Side-chain choices for a nanobody against arsenate reductase

This site on a gammaproteobacterial arsenate reductase asks a binder to deal with both signs of charge at once. Several arginines and a lysine crowd the loops and the start of a helix, two glutamates lie farther along that helix, and small nonpolar patches sit among them. Covering such a surface means taking water away from charged groups and offering them something in exchange.

Target sequence: MSVEIYHNPRCSKSRATLALLEENGVTPDIRLYLENPPTEAQLADVISQLGITPRELLRKGEAEYKENNLNDDSLSDQQIIALMVQFPRLIERPIVITNGKARIGRPPEAVLEIL

Starting nanobody: QVQLQESGGGLVQPGSSLRLSCAASGFKFLGYLMHWVRQAPGKGPEWVSSISRLGLITNYATSVKGRFSISRDNPSKTLYLQMNSLRPEDSAVYYCARDDLKYDSDYEDEFGYRGQGTQVTVSS

Predicted structure:
């Protein structure tokens, strides 16, 4: 059984989620998604496993959100995913993925639901 | 008194190795995630590496992965950074940092308490 985390080491919730994984006997594969973003196909699968829309994964406070006109409601899901891959600061973090399920660690404890 | 005391820095040539140490006192070392952060003149702090409380989970910035190795010895309350194949770009003050895991908003943070640092200079 493999567990992956989309991790931002400068984000305290991302670090707290990683600490919870160790406390539960889990050693995840760590994706530093800001430097090694997913492919569009990978991100689409993650969003499906989260059970949300691509727009719900966006970080609206990032400069890239305004700069790329992500407030435009006519953008397709595919266009939003492409923008998140191109500008990975747009991706909400952390994301824990295991066994075809995913959770956002906000709060960090939410990830315990899928372990 | 919480104390973190870094040591092991120095002036070395490119391709050299150094081993940094961070001696911790005044708190329960085993209870905290630990980090190495570096800062070059005129730049903001750069995250280098992190290690979980038990040492089972480590991770590294892409710029140092494969060259640097973080470890901890919980009985001696010491954090280490083995730095191999050093480059001029690695020149910085290196700090060890205790992660307080404080909740903040959506902004990136600079981790918790950190020591005074040790200078690493890589120059031909």
């Amino acid at each position: 059984m493999s567990v992956e985390i989309y991790h931002n080491p400068r984000c305290s919730k991302s670090r707290a989620t990683l600490a919870l994984l160790e406390e539960n006997g889990v050693t995840p594969d760590i994706r530093l998604y800001l430097e090694n973003p997913p492919t569009e196909a990978q991100l689409a699968d993650v969003i499906s496993q989260l059970g949300i829309t691509p727009r719900e994964l966006l970080r609206k406070g990032e400069a890239e959100y305004k700069e790329n006109n992500l407030n435009d409601d006519s953008l397709s899901d595919q266009q939003i995913i492409a923008l998140m891959v191109q500008f990975p600061r747009l991706i909400e973090r952390p994301i824990v993925i295991t066994n075809g399920k995913a959770r956002i660690g906000r709060p960090p404890e939410a990830v315990l639901e899928i372990l | 008194q919480v104390q973190l005391q870094e040591s092991g820095g120095g002036l070395v040539q490119p391709g050299s190795s150094l081993r940094l140490s961070c001696a911790a006192s005044g708190f329960k070392f085993l209870g905290y995630l630990m980090h190495w952060v570096r800062q070059a003149p005129g730049k903001g702090p750069e995250w280098v590496s992190s290690i979980s409380r038990l040492g089972l989970i480590t991770n590294y910035a892409t710029s140092v992965k494969g060259r640097f190795s973080i470890s901890r010895d919980n009985p001696s309350k010491t954090l280490y950074l083995q730095m191999n194949s050093l480059r001029p770009e690695d020149s910085a003050v290196y700090y060890c940092a205790r992660d307080d895991l404080k909740y903040d908003s959506d902004y990136e943070d600079e981790f918790g308490y950190r020591g005074q640092g040790t200078q690493v200079t890589v120059s031909s």

All structures and changes in binding described here come from computation, not measurement. Residues are numbered sequentially along each chain, without an antibody numbering scheme. Target residues are labelled as such, and all others belong to the binder. Each variant is built on and compared with the current lead, initially the starting nanobody.

In the starting model, the CDR2 loop meets target E22 and E23, while CDR3 sets acidic side chains against the target's arginines. The framework also takes part, with W47 resting on target P9 and L32.

The first variant is R53Q/D106S/F111L. In CDR2, R53 forms a salt bridge with target E23 and a backbone hydrogen bond with target E22. In CDR3, D106 pairs with target R59 and R106, and F111 lies against target P9, R10 and R15. The predicted effect is strongly negative, and the binder cannot be placed reliably. Lost charge pairs and reduced packing could both contribute.

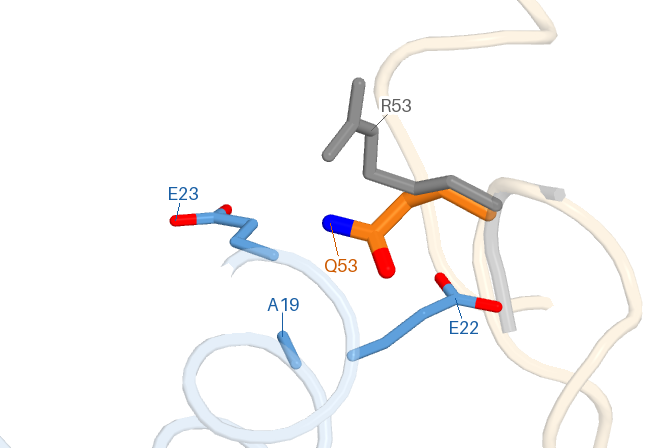
R53Q is shown near target A19, E22 and E23, with the old side chain gray, the new one orange and target residues blue. In every panel, a dashed line is a polar contact in that particular model; some don't hold up in repeat predictions, and the text doesn't count them.

D109Q changes a CDR3 aspartate that pairs with target R15 and shares a backbone-to-backbone hydrogen bond with target R10. It is predicted to be deleterious. Glutamine keeps the backbone bond but loses the salt bridge, which suggests that the charge itself matters.

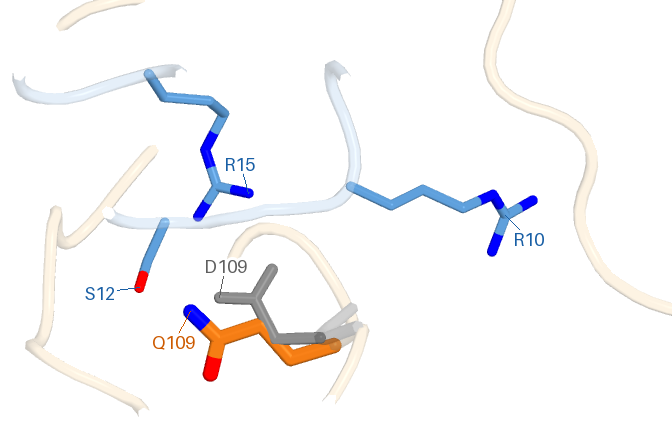
D109Q is shown with target R10, S12 and R15.

R53M/L101W/F111M replaces the partner of target E23 and two CDR3 packing residues: L101, on target R15 and A16, and F111, on target P9, R10 and R15. The combination is predicted to be strongly deleterious, with no dependable model of the complex. Tryptophan may be too large for the space, but its effect cannot be separated from the others.

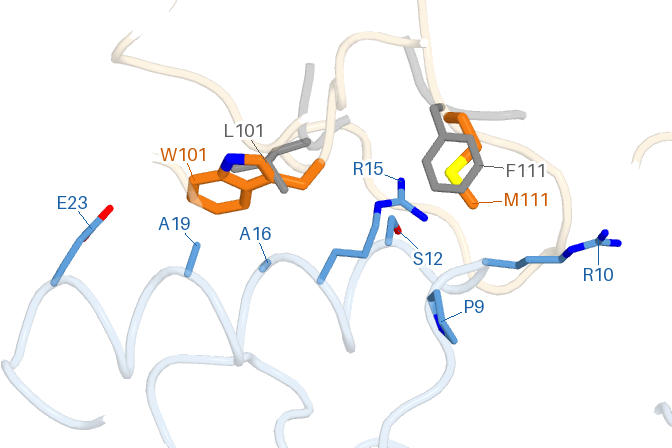
L101W and F111M appear among target P9, R10, R15 and A16.

In L33V/S52D/Y107I, the original L33 in CDR1 rests on target A19, S52 in CDR2 hydrogen-bonds to target E22, and Y107 in CDR3 grazes target R10. The predicted effect is strongly negative, and the binding arrangement becomes uncertain. Repulsion between the new aspartate and target E22 is one plausible cause.

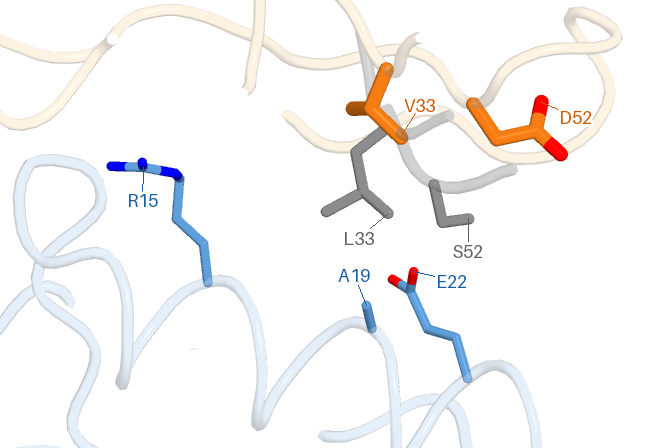
L33V and S52D are drawn with target R15, A19 and E22.

H35Q alters a CDR1 histidine that has only marginal contact with target R15. This substitution is predicted to be strongly deleterious and leaves no reliable pose. So faint a contact does not explain the result; the histidine may support the shape of the binding loops.

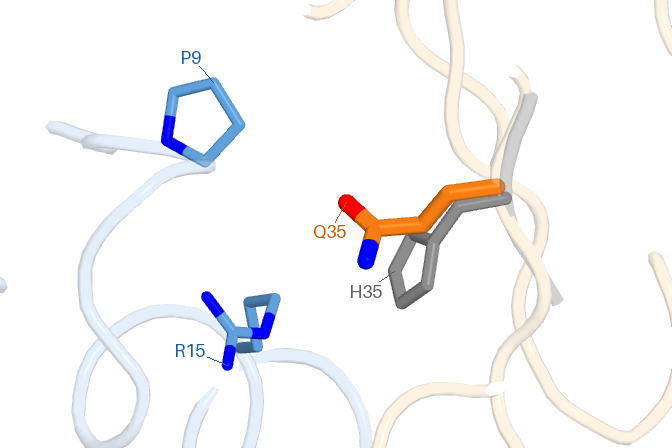
H35Q is shown with target P9 and R15.

L56G/D106T/E108D spans two loops. L56 in CDR2 meets target E22 through packing and a backbone hydrogen bond, and D106 pairs with target R59 and R106. E108 in CDR3 hydrogen-bonds to target N8 and bridges to target R10 and R89. Here the predicted effect is strongly negative, with no trustworthy placement. Aspartate may fall short of the glutamate's partners, though the lost charge at 106 or a more flexible CDR2 could also be responsible.

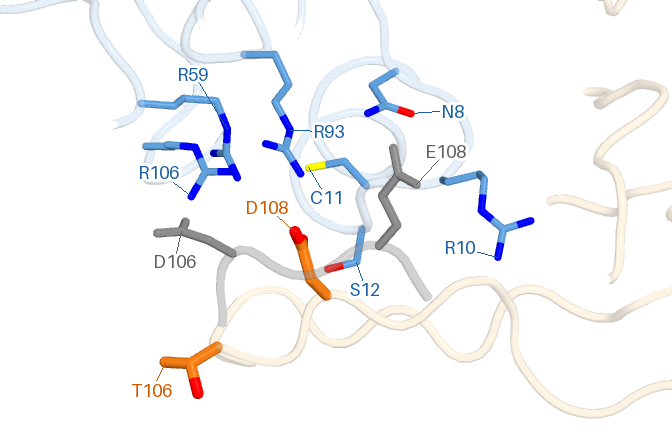
E108D and D106T are laid onto the earlier design's pose, near target N8, R10, R59, R93 and R106.

L33Y/R53N/G55N changes the leucine on target A19, the arginine paired with target E23, and a CDR2 glycine that skims target E22. It is predicted to be deleterious. Y33 keeps the packing and adds a hydrogen bond to target E22, but the salt bridge disappears, as do the backbone bonds from positions 53, 54 and 56 to target E22. One new bond apparently cannot repay a loosened CDR2.

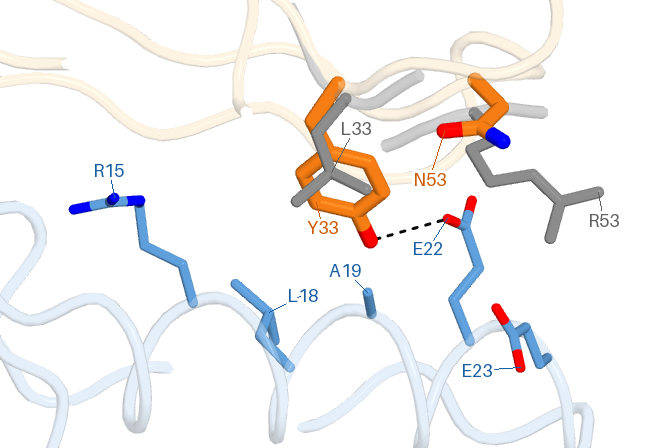
L33Y and R53N are shown with target A19, E22 and E23.

R53L changes only the arginine that engages target E22 and E23. The predicted effect is negative. Leucine retains the backbone bond to target E22 but cannot pair with target E23, so that salt bridge probably contributes in its own right.

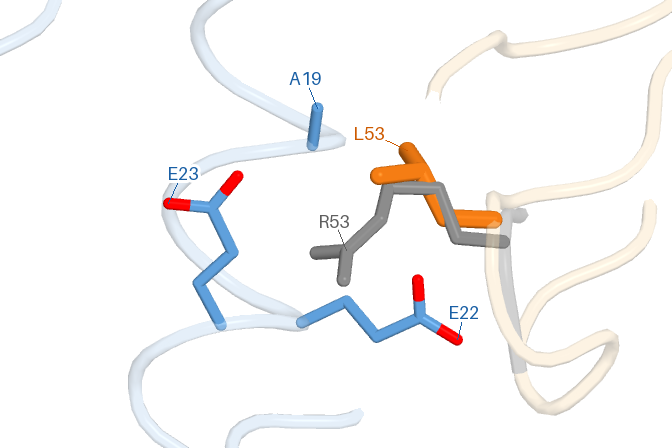
R53L is drawn beside target A19, E22 and E23.

Y107E replaces the CDR3 tyrosine that lightly brushes target R10. It is predicted to be strongly beneficial, and this variant becomes the current lead. E107 has only glancing contact with target R10 and R93, but neighbouring E110 gains a salt bridge to target R10. Extra negative charge probably suits these arginine-rich surroundings, and the loop may also settle differently.

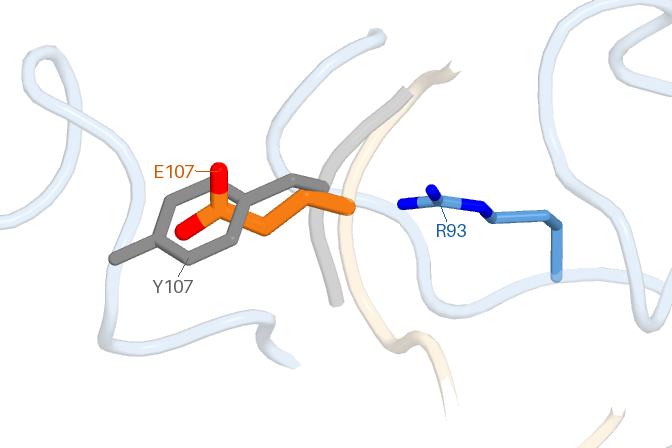
Y107E is shown with target R93.

Y103W/E107W/D109T lies entirely within CDR3. In the current lead, Y103 rests on target A16 and makes a backbone hydrogen bond with target K13, E107 lies near target R10 and R93, and D109 holds target R10 and R15. The predicted effect is strongly negative. W103 scarcely reaches target S12, and the other two new residues make no stable contact. D106 also loses backbone bonds to target R59 and R93, and E108 its bridge to target R89. Removing two acids while adding bulk seems to displace much of the loop.

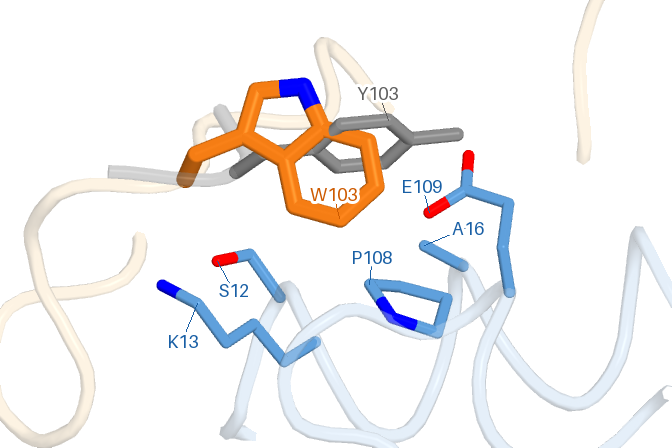
Y103W appears with target S12, K13 and A16.

L33I/N59S/Y103I changes one residue in each CDR: L33 on target A19, N59 on target I30, and Y103 at target K13 and A16. The predicted effect is positive, and all three substitutions join Y107E in the current lead. I103 packs against target S12 and K13, while I33 and S59 touch the target only lightly. Isoleucine at 103 may fit the start of the helix better, but no single substitution can be credited.

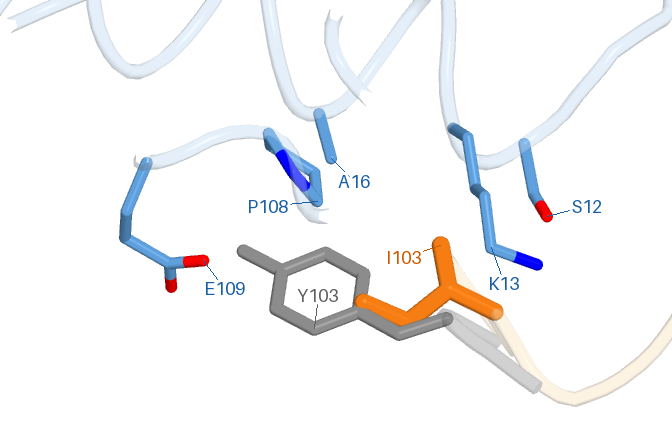
Y103I appears with target S12, K13 and A16.

E108N replaces the glutamate that now hydrogen-bonds to target N8, lies along target R10 and pairs with target R89. The change is predicted to be strongly deleterious. Asparagine makes no lasting contact, I103 loses its packing, and D109 exchanges its backbone bond with target R10 for simple packing. The glutamate's reach and charge appear to anchor the surrounding loop.

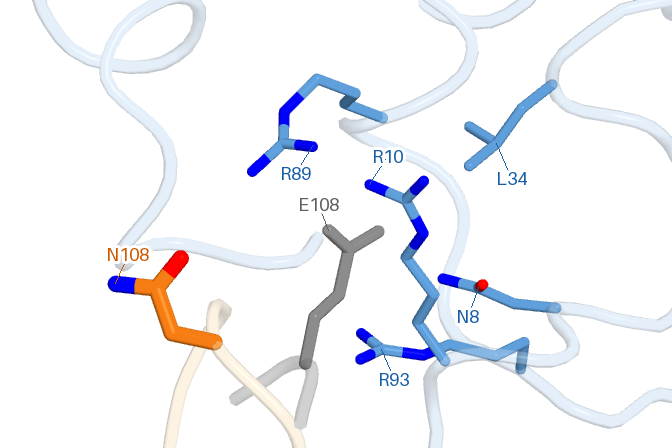
E108N is shown among target N8, R10, R89 and R93.

S59K puts lysine in place of the CDR2 serine at the edge of target I30. Its predicted effect is strongly negative, and no convincing complex emerges. A long, charged side chain is probably hard to accommodate beside this nonpolar residue, where the smaller, neutral asparagine and serine both fit.

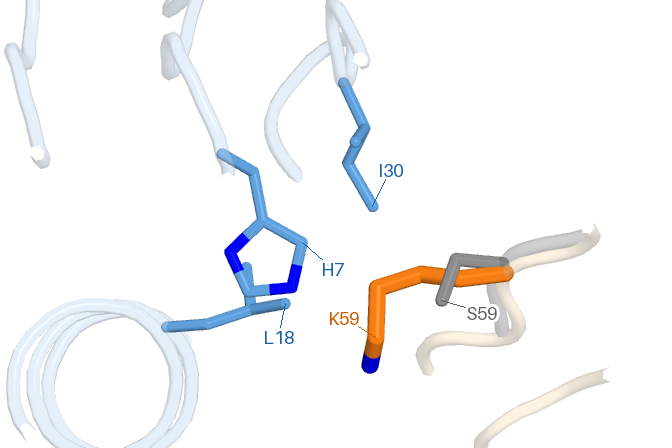
S59K is drawn with target H7, L18 and I30.

H35D introduces an acid where histidine just reaches target R15. It is predicted to be strongly deleterious, leaving the binder's position unresolved. A nearby arginine is evidently not enough to make an acid favorable. Together with H35Q, this points to a structural role for the histidine that its target contacts do not reveal.

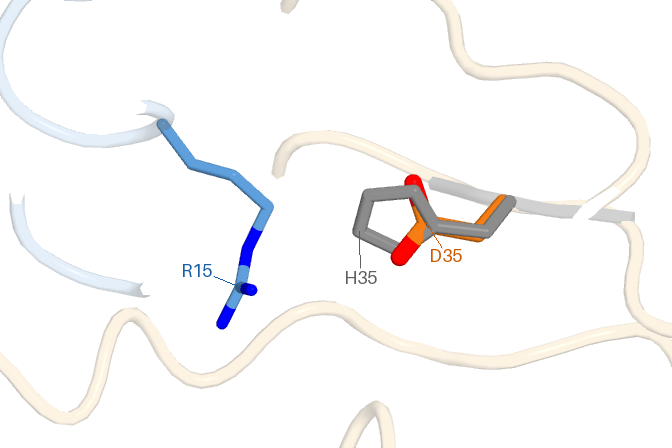
H35D is shown with target R15.

In I33F/R53G/K102R, the outgoing I33 grazes target R15 and A19, R53 pairs with target E23, and K102 in CDR3 makes a backbone hydrogen bond with target S12. The variant is predicted to be deleterious. F33 packs against target L18 and A19, and R102 keeps the backbone bond. G53 makes a backbone bond to target E22 but no salt bridge, and I103 slips off target S12. The missing charge pair is a likely contributor, consistent with R53L.

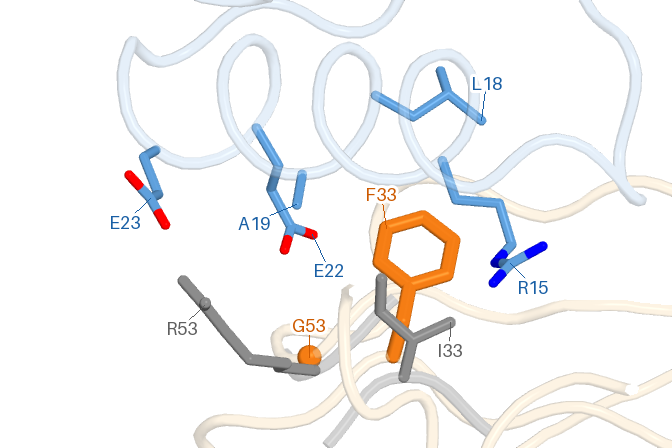
I33F and R53G are shown with target L18, A19, E22 and E23.

L56Q changes the CDR2 leucine that lies against target E22 and makes a backbone hydrogen bond with it. The substitution is predicted to be neutral and is not carried forward. Glutamine preserves both contacts, suggesting that neither requires a hydrophobic side chain.

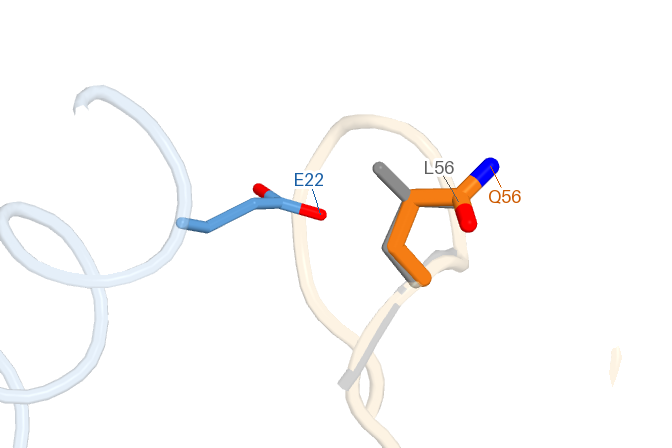
L56Q is drawn beside target E22.

The best design overall is L33I/N59S/Y103I/Y107E. Its interface is modelled with confidence, and the predicted effect relative to the starting nanobody is strongly positive.

Final sequence: QVQLQESGGGLVQPGSSLRLSCAASGFKFLGYIMHWVRQAPGKGPEWVSSISRLGLITSYATSVKGRFSISRDNPSKTLYLQMNSLRPEDSAVYYCARDDLKIDSDEEDEFGYRGQGTQVTVSS

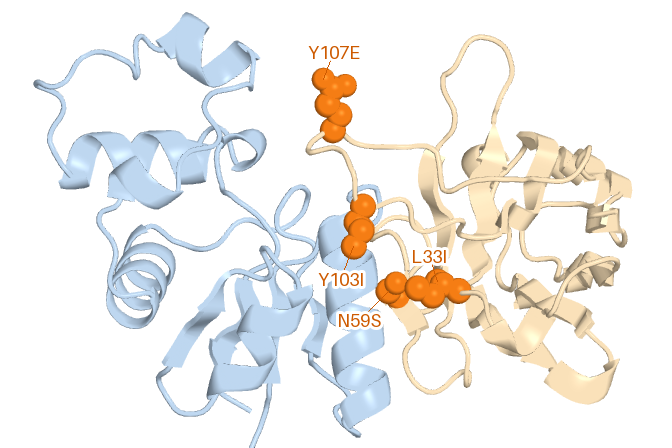
The final complex is shown with the target pale blue, the binder pale orange and the side chains that differ from the start as orange spheres.

The predictions favor an acidic CDR3 facing this target's arginines. The clearest cases are glutamate at 108 for target N8 and R89, aspartate at 109 for target R15, and glutamate over tyrosine at 107. D99, D106 and E110 extend the modelled network, although none is changed alone. At the acidic end of the helix, the predictions favor arginine at 53 for target E23, with S52 and the CDR2 backbone hydrogen-bonding to target E22.

Around these charges, W47, I57, L101, I103 and F111 supply nonpolar packing in the model, though their individual contributions are not isolated. Position 56 accepts leucine or glutamine, position 59 appears to prefer a small neutral residue, and position 35 is best left as histidine. The predictions argue against neutralizing the charges at 53, 108 or 109 and against lysine at 59. Less firmly, because the evidence comes from combined substitutions, they also disfavor an acid beside target E22 and added tryptophans in CDR3.